A minibinder against an RNA methyltransferase from Nitrososphaerota

The surface this binder covers is formed mainly by two helices and a neighboring loop region, where exposed hydrophobic side chains lie among charged and polar ones. It belongs to an RNA methyltransferase from Nitrososphaerota, and the sequence used may be a single domain of that protein. All structures and binding outcomes described here are computed, not measured.

Target sequence: MKDVGEFIDDLRKTSNGGVSIQAVCADAVYGLEHILQALKITIESEKRKITLVGRPEMDLLLRISCTDQISRALKDIGLRNQAPGCFILFSKEKKKLIKVTRRICNTHLKIDDSVLKPNKTKRALICRRLGVQLNKFLSNDDAFTSYLSERAALLTK

Starting binder, 88 residues: MEERIRGRFEVREVEPPNAPPGSRRYRIYDRRSGLFVAVAYSDPDRPPSQIERNPAYVAETPADERLLEEILDELIAELEEERRRARR

In silico complex, binder last:
């Protein structure tokens, strides 16, 4: 696969709008719980019609990146060629979700959930991107994930 | 006391990154949903103490909303008392 952006666009096109699809670089993700917290915020925001942007997959991108600027989020955490990435799919329609998941698994991509695992290197990279200093309370995985959730919800420093 | 459990809510004092010395911050979570609820904080340079609620959070019942408001009122009172004490 030569261009991950083209692959994502094709996936969205063929899903017929029934599955929200987003992808981010693995370095931006601090474990499954980080994604789940960001997704909860997007889903609850959509229910209340207060998403940051109209498309829920783009709202999710903003929550993971902790910015309200789509261009900044794409630059900071968008997929890059030859780097590990994370696909995030969500839908109310389970059958469509399974279909899109199957298409991704049938590609030449290697599936490796370990790339999502929290670690000190990821924490340092995320802190640098967000402009914050690592301290004792942010060095704990639960504390750091909780901080990211607050930032995603409030978009404050 | 760093962690407080009040019904479904967990209140934890946290160290705010990039904040002026003397800043205090409480973060509130809903233990059942796992969703971030609100922060209550003070900044010595910018009175009064503030509450910022997660716009995506809605309490499940009116009783939970009343409990949340009680918690926030208590935290603000605590933060303001500390501010008054520090000004002497």

The binder meets this surface with strands and loops. Its Leu35 and Ala56 lie against the target helix bearing Lys40 and Glu44, while its Arg25, Arg27, Phe36 and Val39 gather around Glu150 on the other helix. A binder loop carrying Pro17 reaches the target's Val132, Leu138 and Tyr147. Each mutant is made from the best design so far, called the parent, and compared with it.

Changing leucine 35 to alanine yields a binder predicted to grip the target far less firmly than the parent. Leu35, on the binder's fourth strand, packs against the target's Lys40, whose long hydrocarbon stem can serve as a nonpolar surface. Alanine is probably too short to cover it, and the mutant has no reliably modelled binding position.

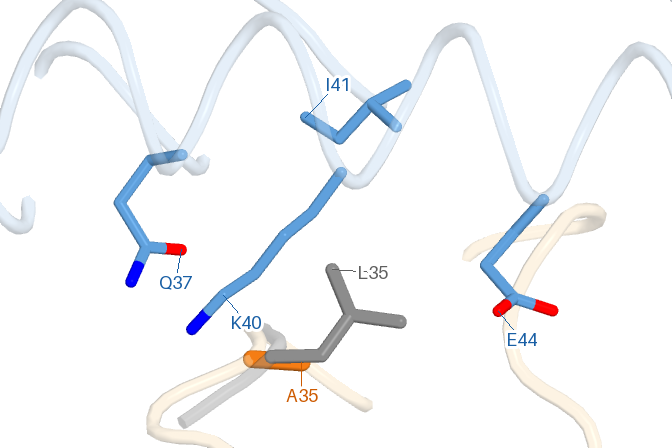
Leucine 35 to alanine, overlaid on the parent's pose, with the old side chain gray, the new one orange and target Gln37, Lys40, Ile41 and Glu44 blue. Only one of the repeated predictions is pictured each time, with dashes for its possible hydrogen bonds; a bond that most other predictions lack is treated as absent in the text.

As far as predicted binding goes, arginine 53 to lysine is neutral. Either side chain at this fifth-strand position only grazes the target's Leu154. The substitution keeps the positive charge and has little contact to disturb. The parent is retained.

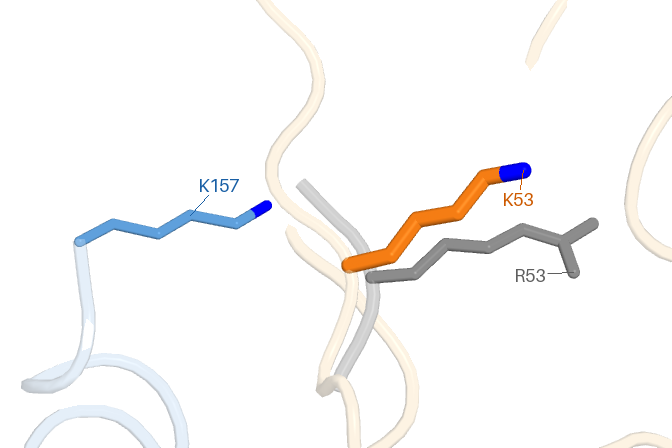
Arginine 53 to lysine, with target Lys157.

With asparagine 54 changed to glutamate, the binder is expected to fall far short of the parent. Asn54 sits in a loop and rests on the target's Ala153, whereas the mutant cannot be placed with confidence. A plausible cause is the cost of bringing a negative charge onto a nonpolar patch near the target's Glu44.

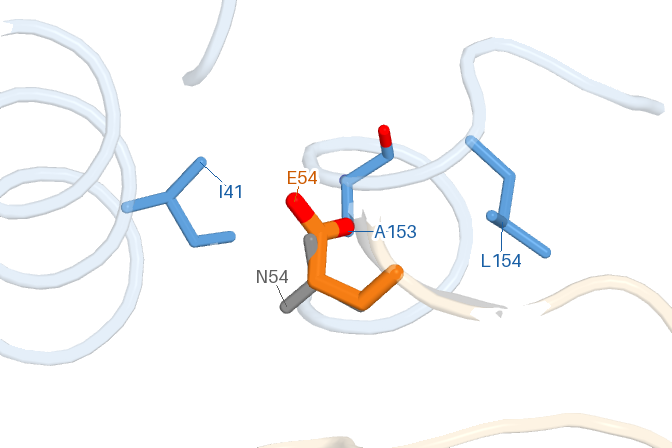
Asparagine 54 to glutamate, overlaid on the parent's pose, with target Ile41, Ala153 and Leu154.

Arginine 25 to asparagine gives a much weaker predicted grip. From the third strand, Arg25 forms a salt bridge with the target's Glu150; the short, uncharged asparagine makes no lasting contact. The binder's Glu15 and Asn18 also lose their packing on the target's Phe137 and Val132, which suggests that the bridge helps hold the nearby loop in position.

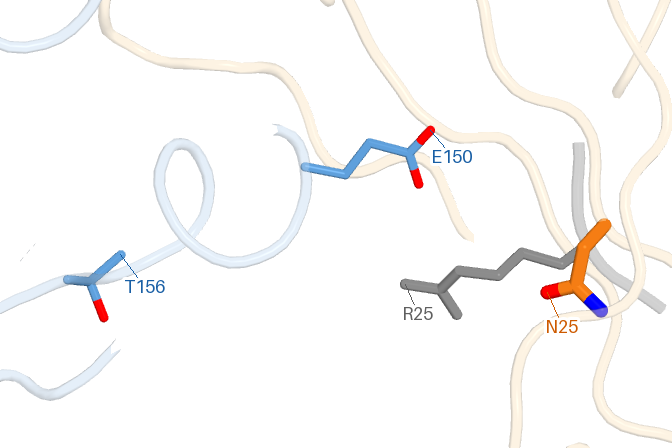
Arginine 25 to asparagine, with target Glu150 and Thr156.

For computed binding, glutamate 52 to isoleucine is detrimental. Glu52, on the fifth strand, merely brushes the target's Leu154 and Thr156. Isoleucine packs against Leu154, and the binder's Tyr29 gains a hydrogen bond to the target's Ser146. These apparently favorable contacts leave the decline unexplained, and the substitution is dropped.

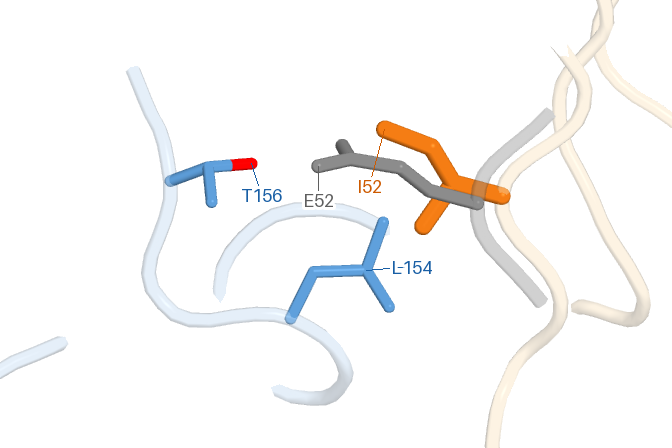
Glutamate 52 to isoleucine, with target Leu154 and Thr156.

A binder carrying leucine 35 to glutamine is predicted to underperform the parent by a wide margin. The leucine's packing on the target's Lys40 gives way to no dependable pose at all. Glutamine has the length that alanine lacks but ends in a polar amide, so the two results together suggest a need for both bulk and hydrophobicity.

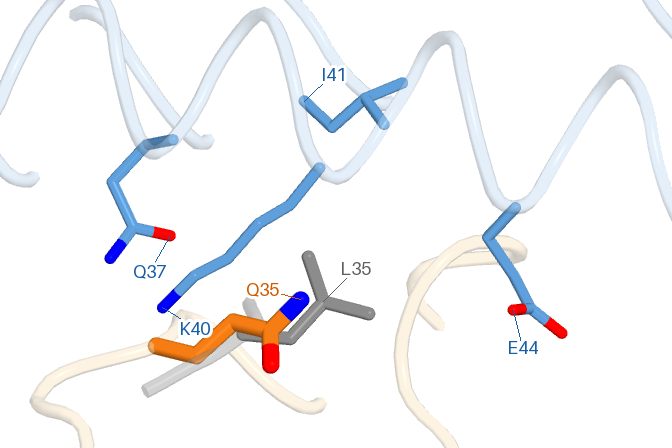
Leucine 35 to glutamine, with target Gln37, Lys40, Ile41 and Glu44.

Valine 39 to histidine yields a binder modelled to hold the target far less firmly. Val39, on the fourth strand, packs against the target's Glu150. Histidine keeps that contact and adds a hydrogen bond, but the binder's Arg25 loses its salt bridge to the same glutamate, and its Asn18 lets go of the target's Gly131 and Val132. The larger ring appears to win its bond by displacing a more valuable partner.

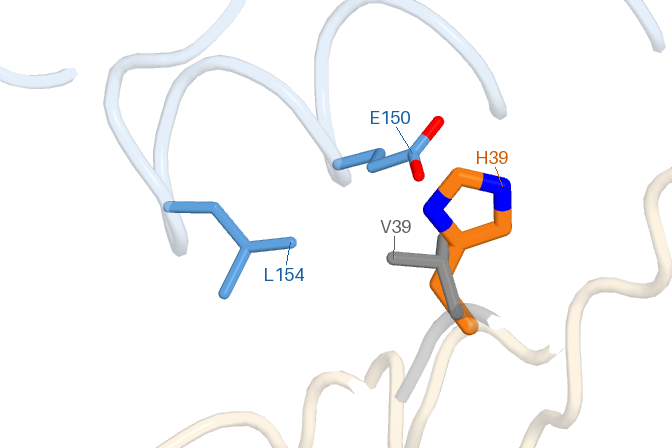
Valine 39 to histidine, with target Glu150 and Leu154.

Taken together, glutamate 52 to glutamine and alanine 56 to isoleucine are strongly detrimental to predicted binding. In the parent, Glu52 has only glancing contact and the loop residue Ala56 lies against the target's Glu44; the mutant has no trustworthy pose. A branched side chain may crowd the helix at position 56, but the two effects cannot be separated.

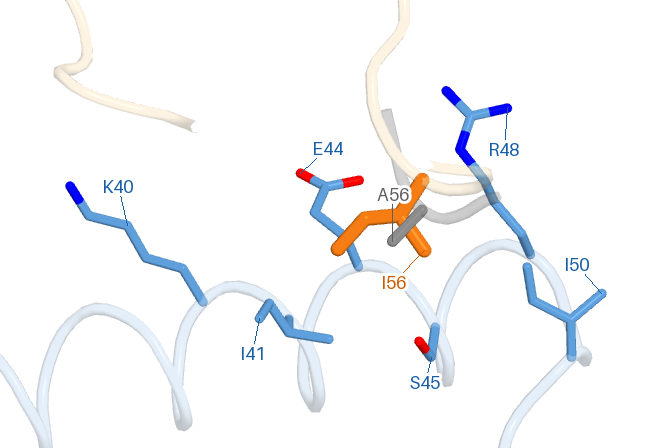
Alanine 56 to isoleucine, with target Lys40, Ile41, Glu44, Ser45, Arg48 and Ile50.

When proline 17 to valine and arginine 27 to glutamine are both included, the binder is expected to outbind the parent. Valine occupies the same hydrophobic patch as proline, the target's Val132, Leu138 and Tyr147. On the third strand, Gln27 exchanges the arginine's salt bridge for a hydrogen bond to the target's Glu150, and also packs on Ser146 and bonds to its backbone, taking over from the binder's Tyr29. An amide, which both donates and accepts hydrogen bonds, suits such a bridging role.

Elsewhere, the binder's Arg12 and the backbone of its Phe36 gain hydrogen bonds to the target's Ser146 and Gln37, respectively. This comparison alone cannot divide the credit between the substitutions, and both pass into the new parent.

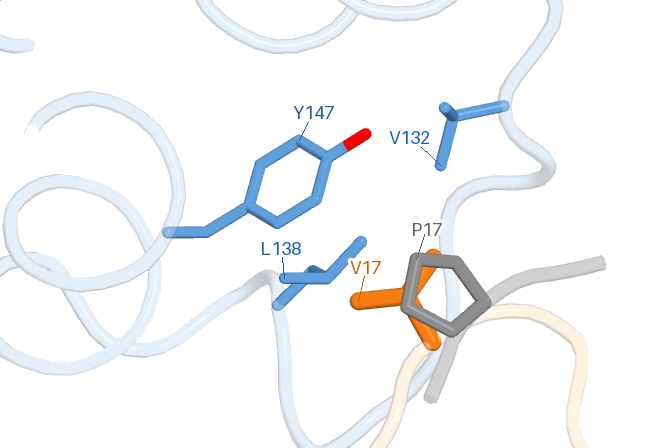
Proline 17 to valine, with target Val132, Leu138 and Tyr147.

Tyrosine 29 to tryptophan produces a firmer predicted grip. In this parent, Tyr29 on the third strand scarcely reaches the target's Gln37, Ser146 and Ser149, while tryptophan packs against them all. Its broader ring probably fills the space between the two helices, outweighing the loss of the binder's Arg12 hydrogen bond and Gln27 packing at the target's Ser146. This mutant becomes the parent.

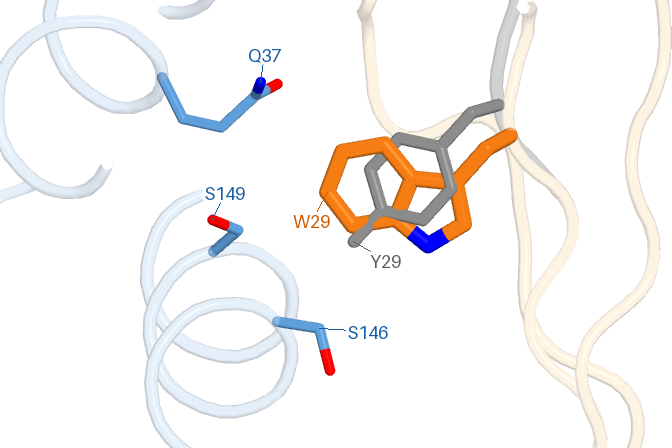
Tyrosine 29 to tryptophan, with target Gln37, Ser146 and Ser149.

In terms of modelled binding, phenylalanine 36 to leucine is neutral. Phe36, on the fourth strand, covers the target's Glu150, Ala153 and Leu154. Leucine gives up Leu154 and the backbone bond to the target's Gln37, and the binder's Gln27 loses its bond to Ser146. In possible compensation, the binder's Val39 reaches Leu154 and its Ala56 backbone bonds to the target's Arg48. An aromatic ring seems dispensable here, though the parent keeps it.

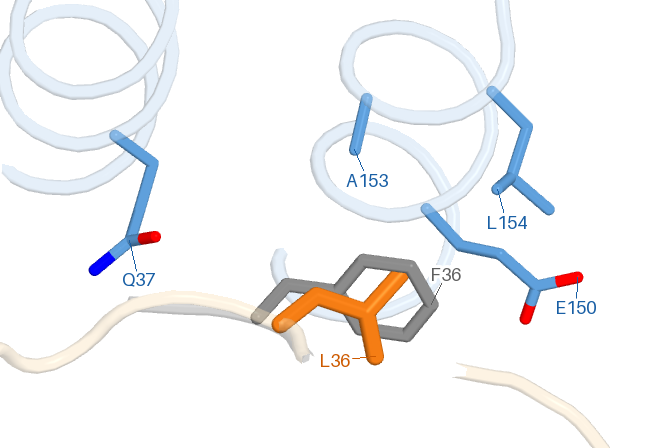
Phenylalanine 36 to leucine, with target Gln37, Glu150, Ala153 and Leu154.

With glutamate 15 changed to aspartate, the binder is predicted to track the parent closely. Glu15 leans from its loop onto the target's Phe137, a contact the shorter aspartate does not sustain. The binder's Arg12 and Ala56 gain hydrogen bonds to the target's Ser146 and Arg48, so the loss is either minor or offset. Glutamate stays.

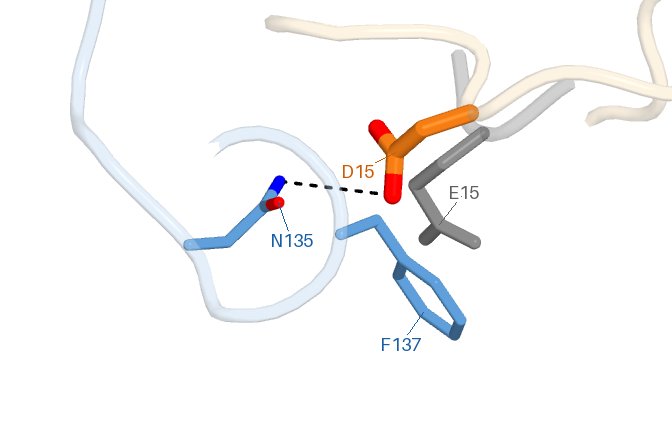
Glutamate 15 to aspartate, with target Asn135 and Phe137.

Asparagine 54 to phenylalanine yields a binder expected to grip more firmly than the parent. Where asparagine touches only the target's Ala153, the ring also reaches Ile41 and Glu44, spanning both helices. The binder's Leu35 now packs on Glu44 too, and its Ala56 meets the target's Ser45 and bonds through its backbone to Arg48. Backbone bonds from the binder's Ser33 and Phe36 are lost, but a longer uncharged side chain seems to seat this loop better. The substitution is carried forward.

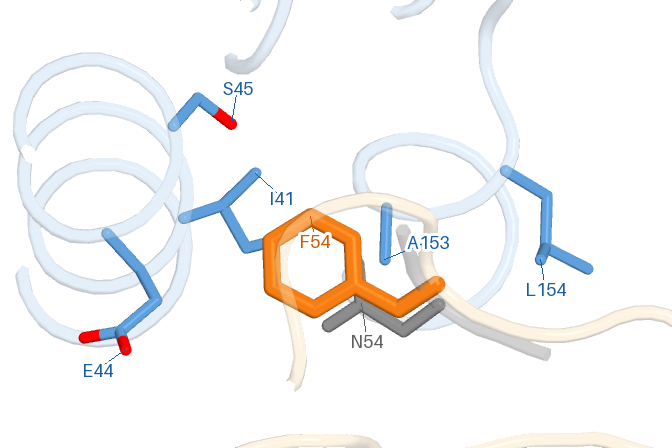
Asparagine 54 to phenylalanine, with target Ile41, Glu44, Ser45, Ala153 and Leu154.

As far as computed binding goes, the pair arginine 12 to leucine and asparagine 18 to aspartate is neutral. Arg12, on the second strand, skims the target's Ser146, and leucine has no consistent contact. In the loop, Asn18 donates a hydrogen bond to the backbone of the target's Gly131, which a charged aspartate cannot do. Unless the effects cancel, neither original side chain contributes much. Neither substitution is kept.

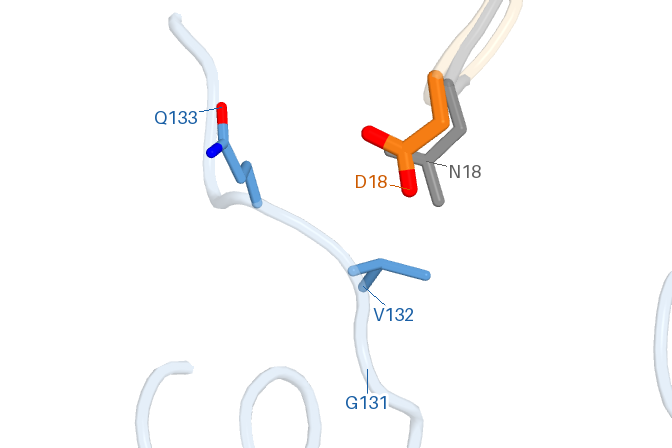
Asparagine 18 to aspartate, with target Gly131, Val132 and Gln133.

A binder that includes alanine 56 to glycine is expected to match the parent. Removing the methyl group ends its packing on the target's Glu44, Ser45 and Ile50, but the backbone bond to Arg48 survives. The binder's Val39 gains the target's Leu154 while its Val17 loses Leu138. The backbone may matter more than the side chain here, and alanine remains.

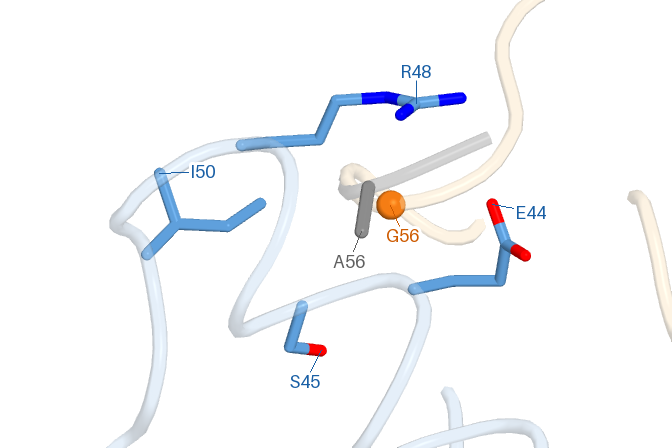
Alanine 56 to glycine, with target Glu44, Ser45, Arg48 and Ile50.

Glutamate 15 to methionine leaves the predicted grip about as firm as before. Methionine lies on the target's Phe137 as glutamate does. Considered alongside aspartate, it suggests that neither charge nor length matters much at this position, and the parent stands.

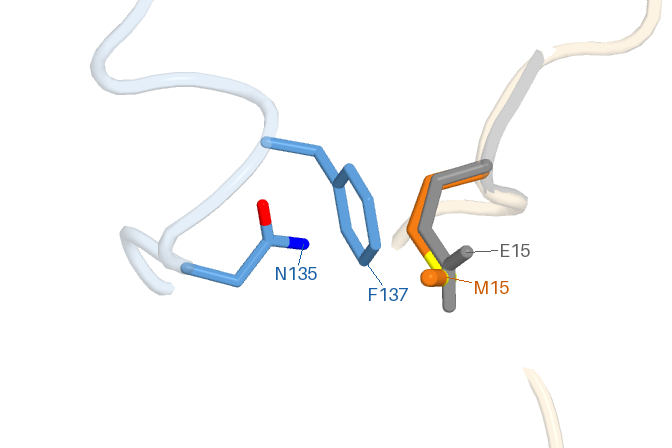
Glutamate 15 to methionine, with target Asn135 and Phe137.

Returning valine 17 to proline is neutral for predicted binding. Both fit against the target's Val132, Leu138 and Tyr147. With proline, the binder's Val14 reaches the target's Phe137 and the backbones of its Glu15 and Pro16 bond to Asn135, without evident benefit. This points to Gln27 as the likelier source of the earlier paired gain, although the background has since changed. Valine is retained.

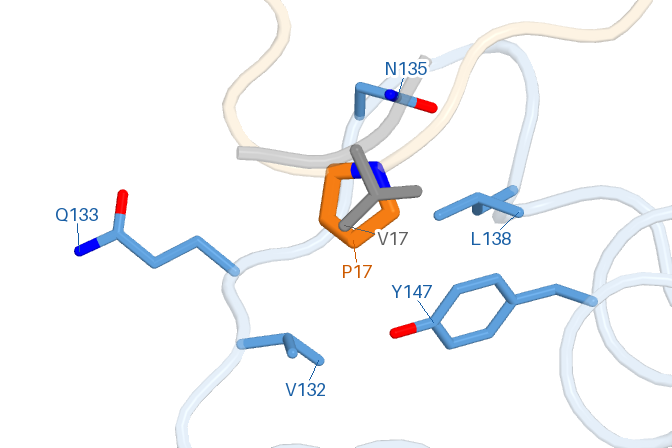
Valine 17 to proline, with target Val132, Gln133, Asn135, Leu138 and Tyr147.

With phenylalanine 54 changed to glutamine, the binder is modelled to keep pace with the parent. Glutamine retains the target's Ala153 but not Ile41 or Glu44. The binder's Ala56 loses the target's Ile50, while its Val14 and Val39 gain Phe137 and Leu154. The ring is therefore not essential, and the contrast with similarly shaped glutamate, tested in an earlier parent, implicates charge in that mutant's decline. Phenylalanine stays.

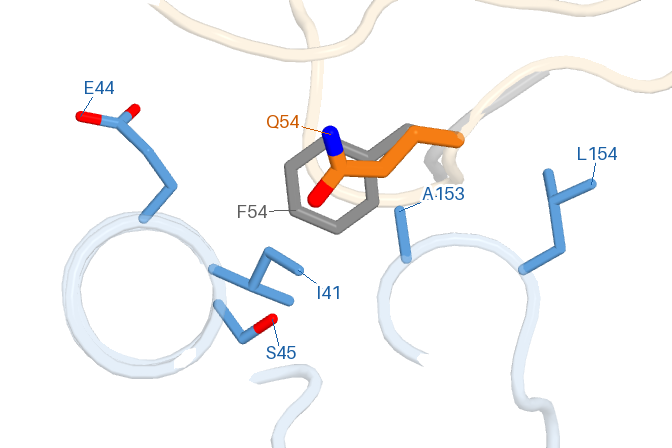
Phenylalanine 54 to glutamine, with target Ile41, Glu44, Ser45, Ala153 and Leu154.

The best design overall combines proline 17 to valine, arginine 27 to glutamine, tyrosine 29 to tryptophan and asparagine 54 to phenylalanine. It has a confidently modelled interface and is predicted to bind far better than the starting design.

Final binder: MEERIRGRFEVREVEPVNAPPGSRRYQIWDRRSGLFVAVAYSDPDRPPSQIERFPAYVAETPADERLLEEILDELIAELEEERRRARR

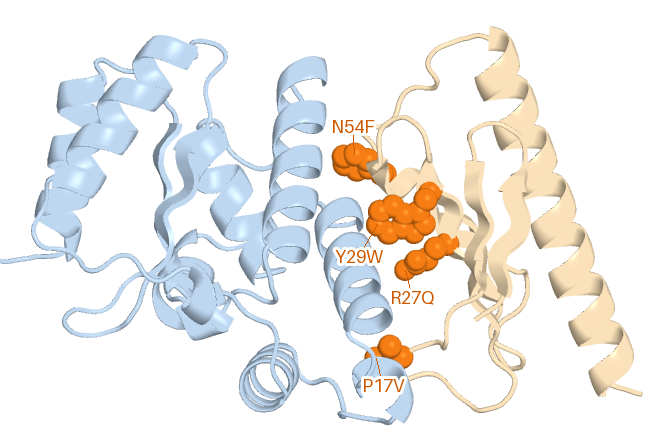
The final complex, with the target pale blue, the binder pale orange and side chains that differ from the start as orange spheres.

The predictions favor a binder that anchors both target helices and fills the space between them. At the target's Glu150, they favor a salt bridge from binder Arg25, a compact valine at 39 and, probably, a hydrogen-bonding glutamine at 27. The target's Lys40 and Glu44 call for a bulky aliphatic residue at binder position 35, and its Gln37, Ser146 and Ser149 for a broad ring at 29. Position 54 does best with a sizeable uncharged side chain, either phenylalanine or glutamine. Valine or proline serves at 17, phenylalanine or leucine at 36, and alanine or glycine at 56, while positions 15 and 53 tolerate the changes tried.

The same predictions argue against shortening Leu35 or making it polar, removing or crowding the Arg25 salt bridge, placing a negative charge at 54 or isoleucine at 52 and, less certainly, adding bulk at 56. On this surface, a new contact appears to be worth having only when the anchoring ones stay in place.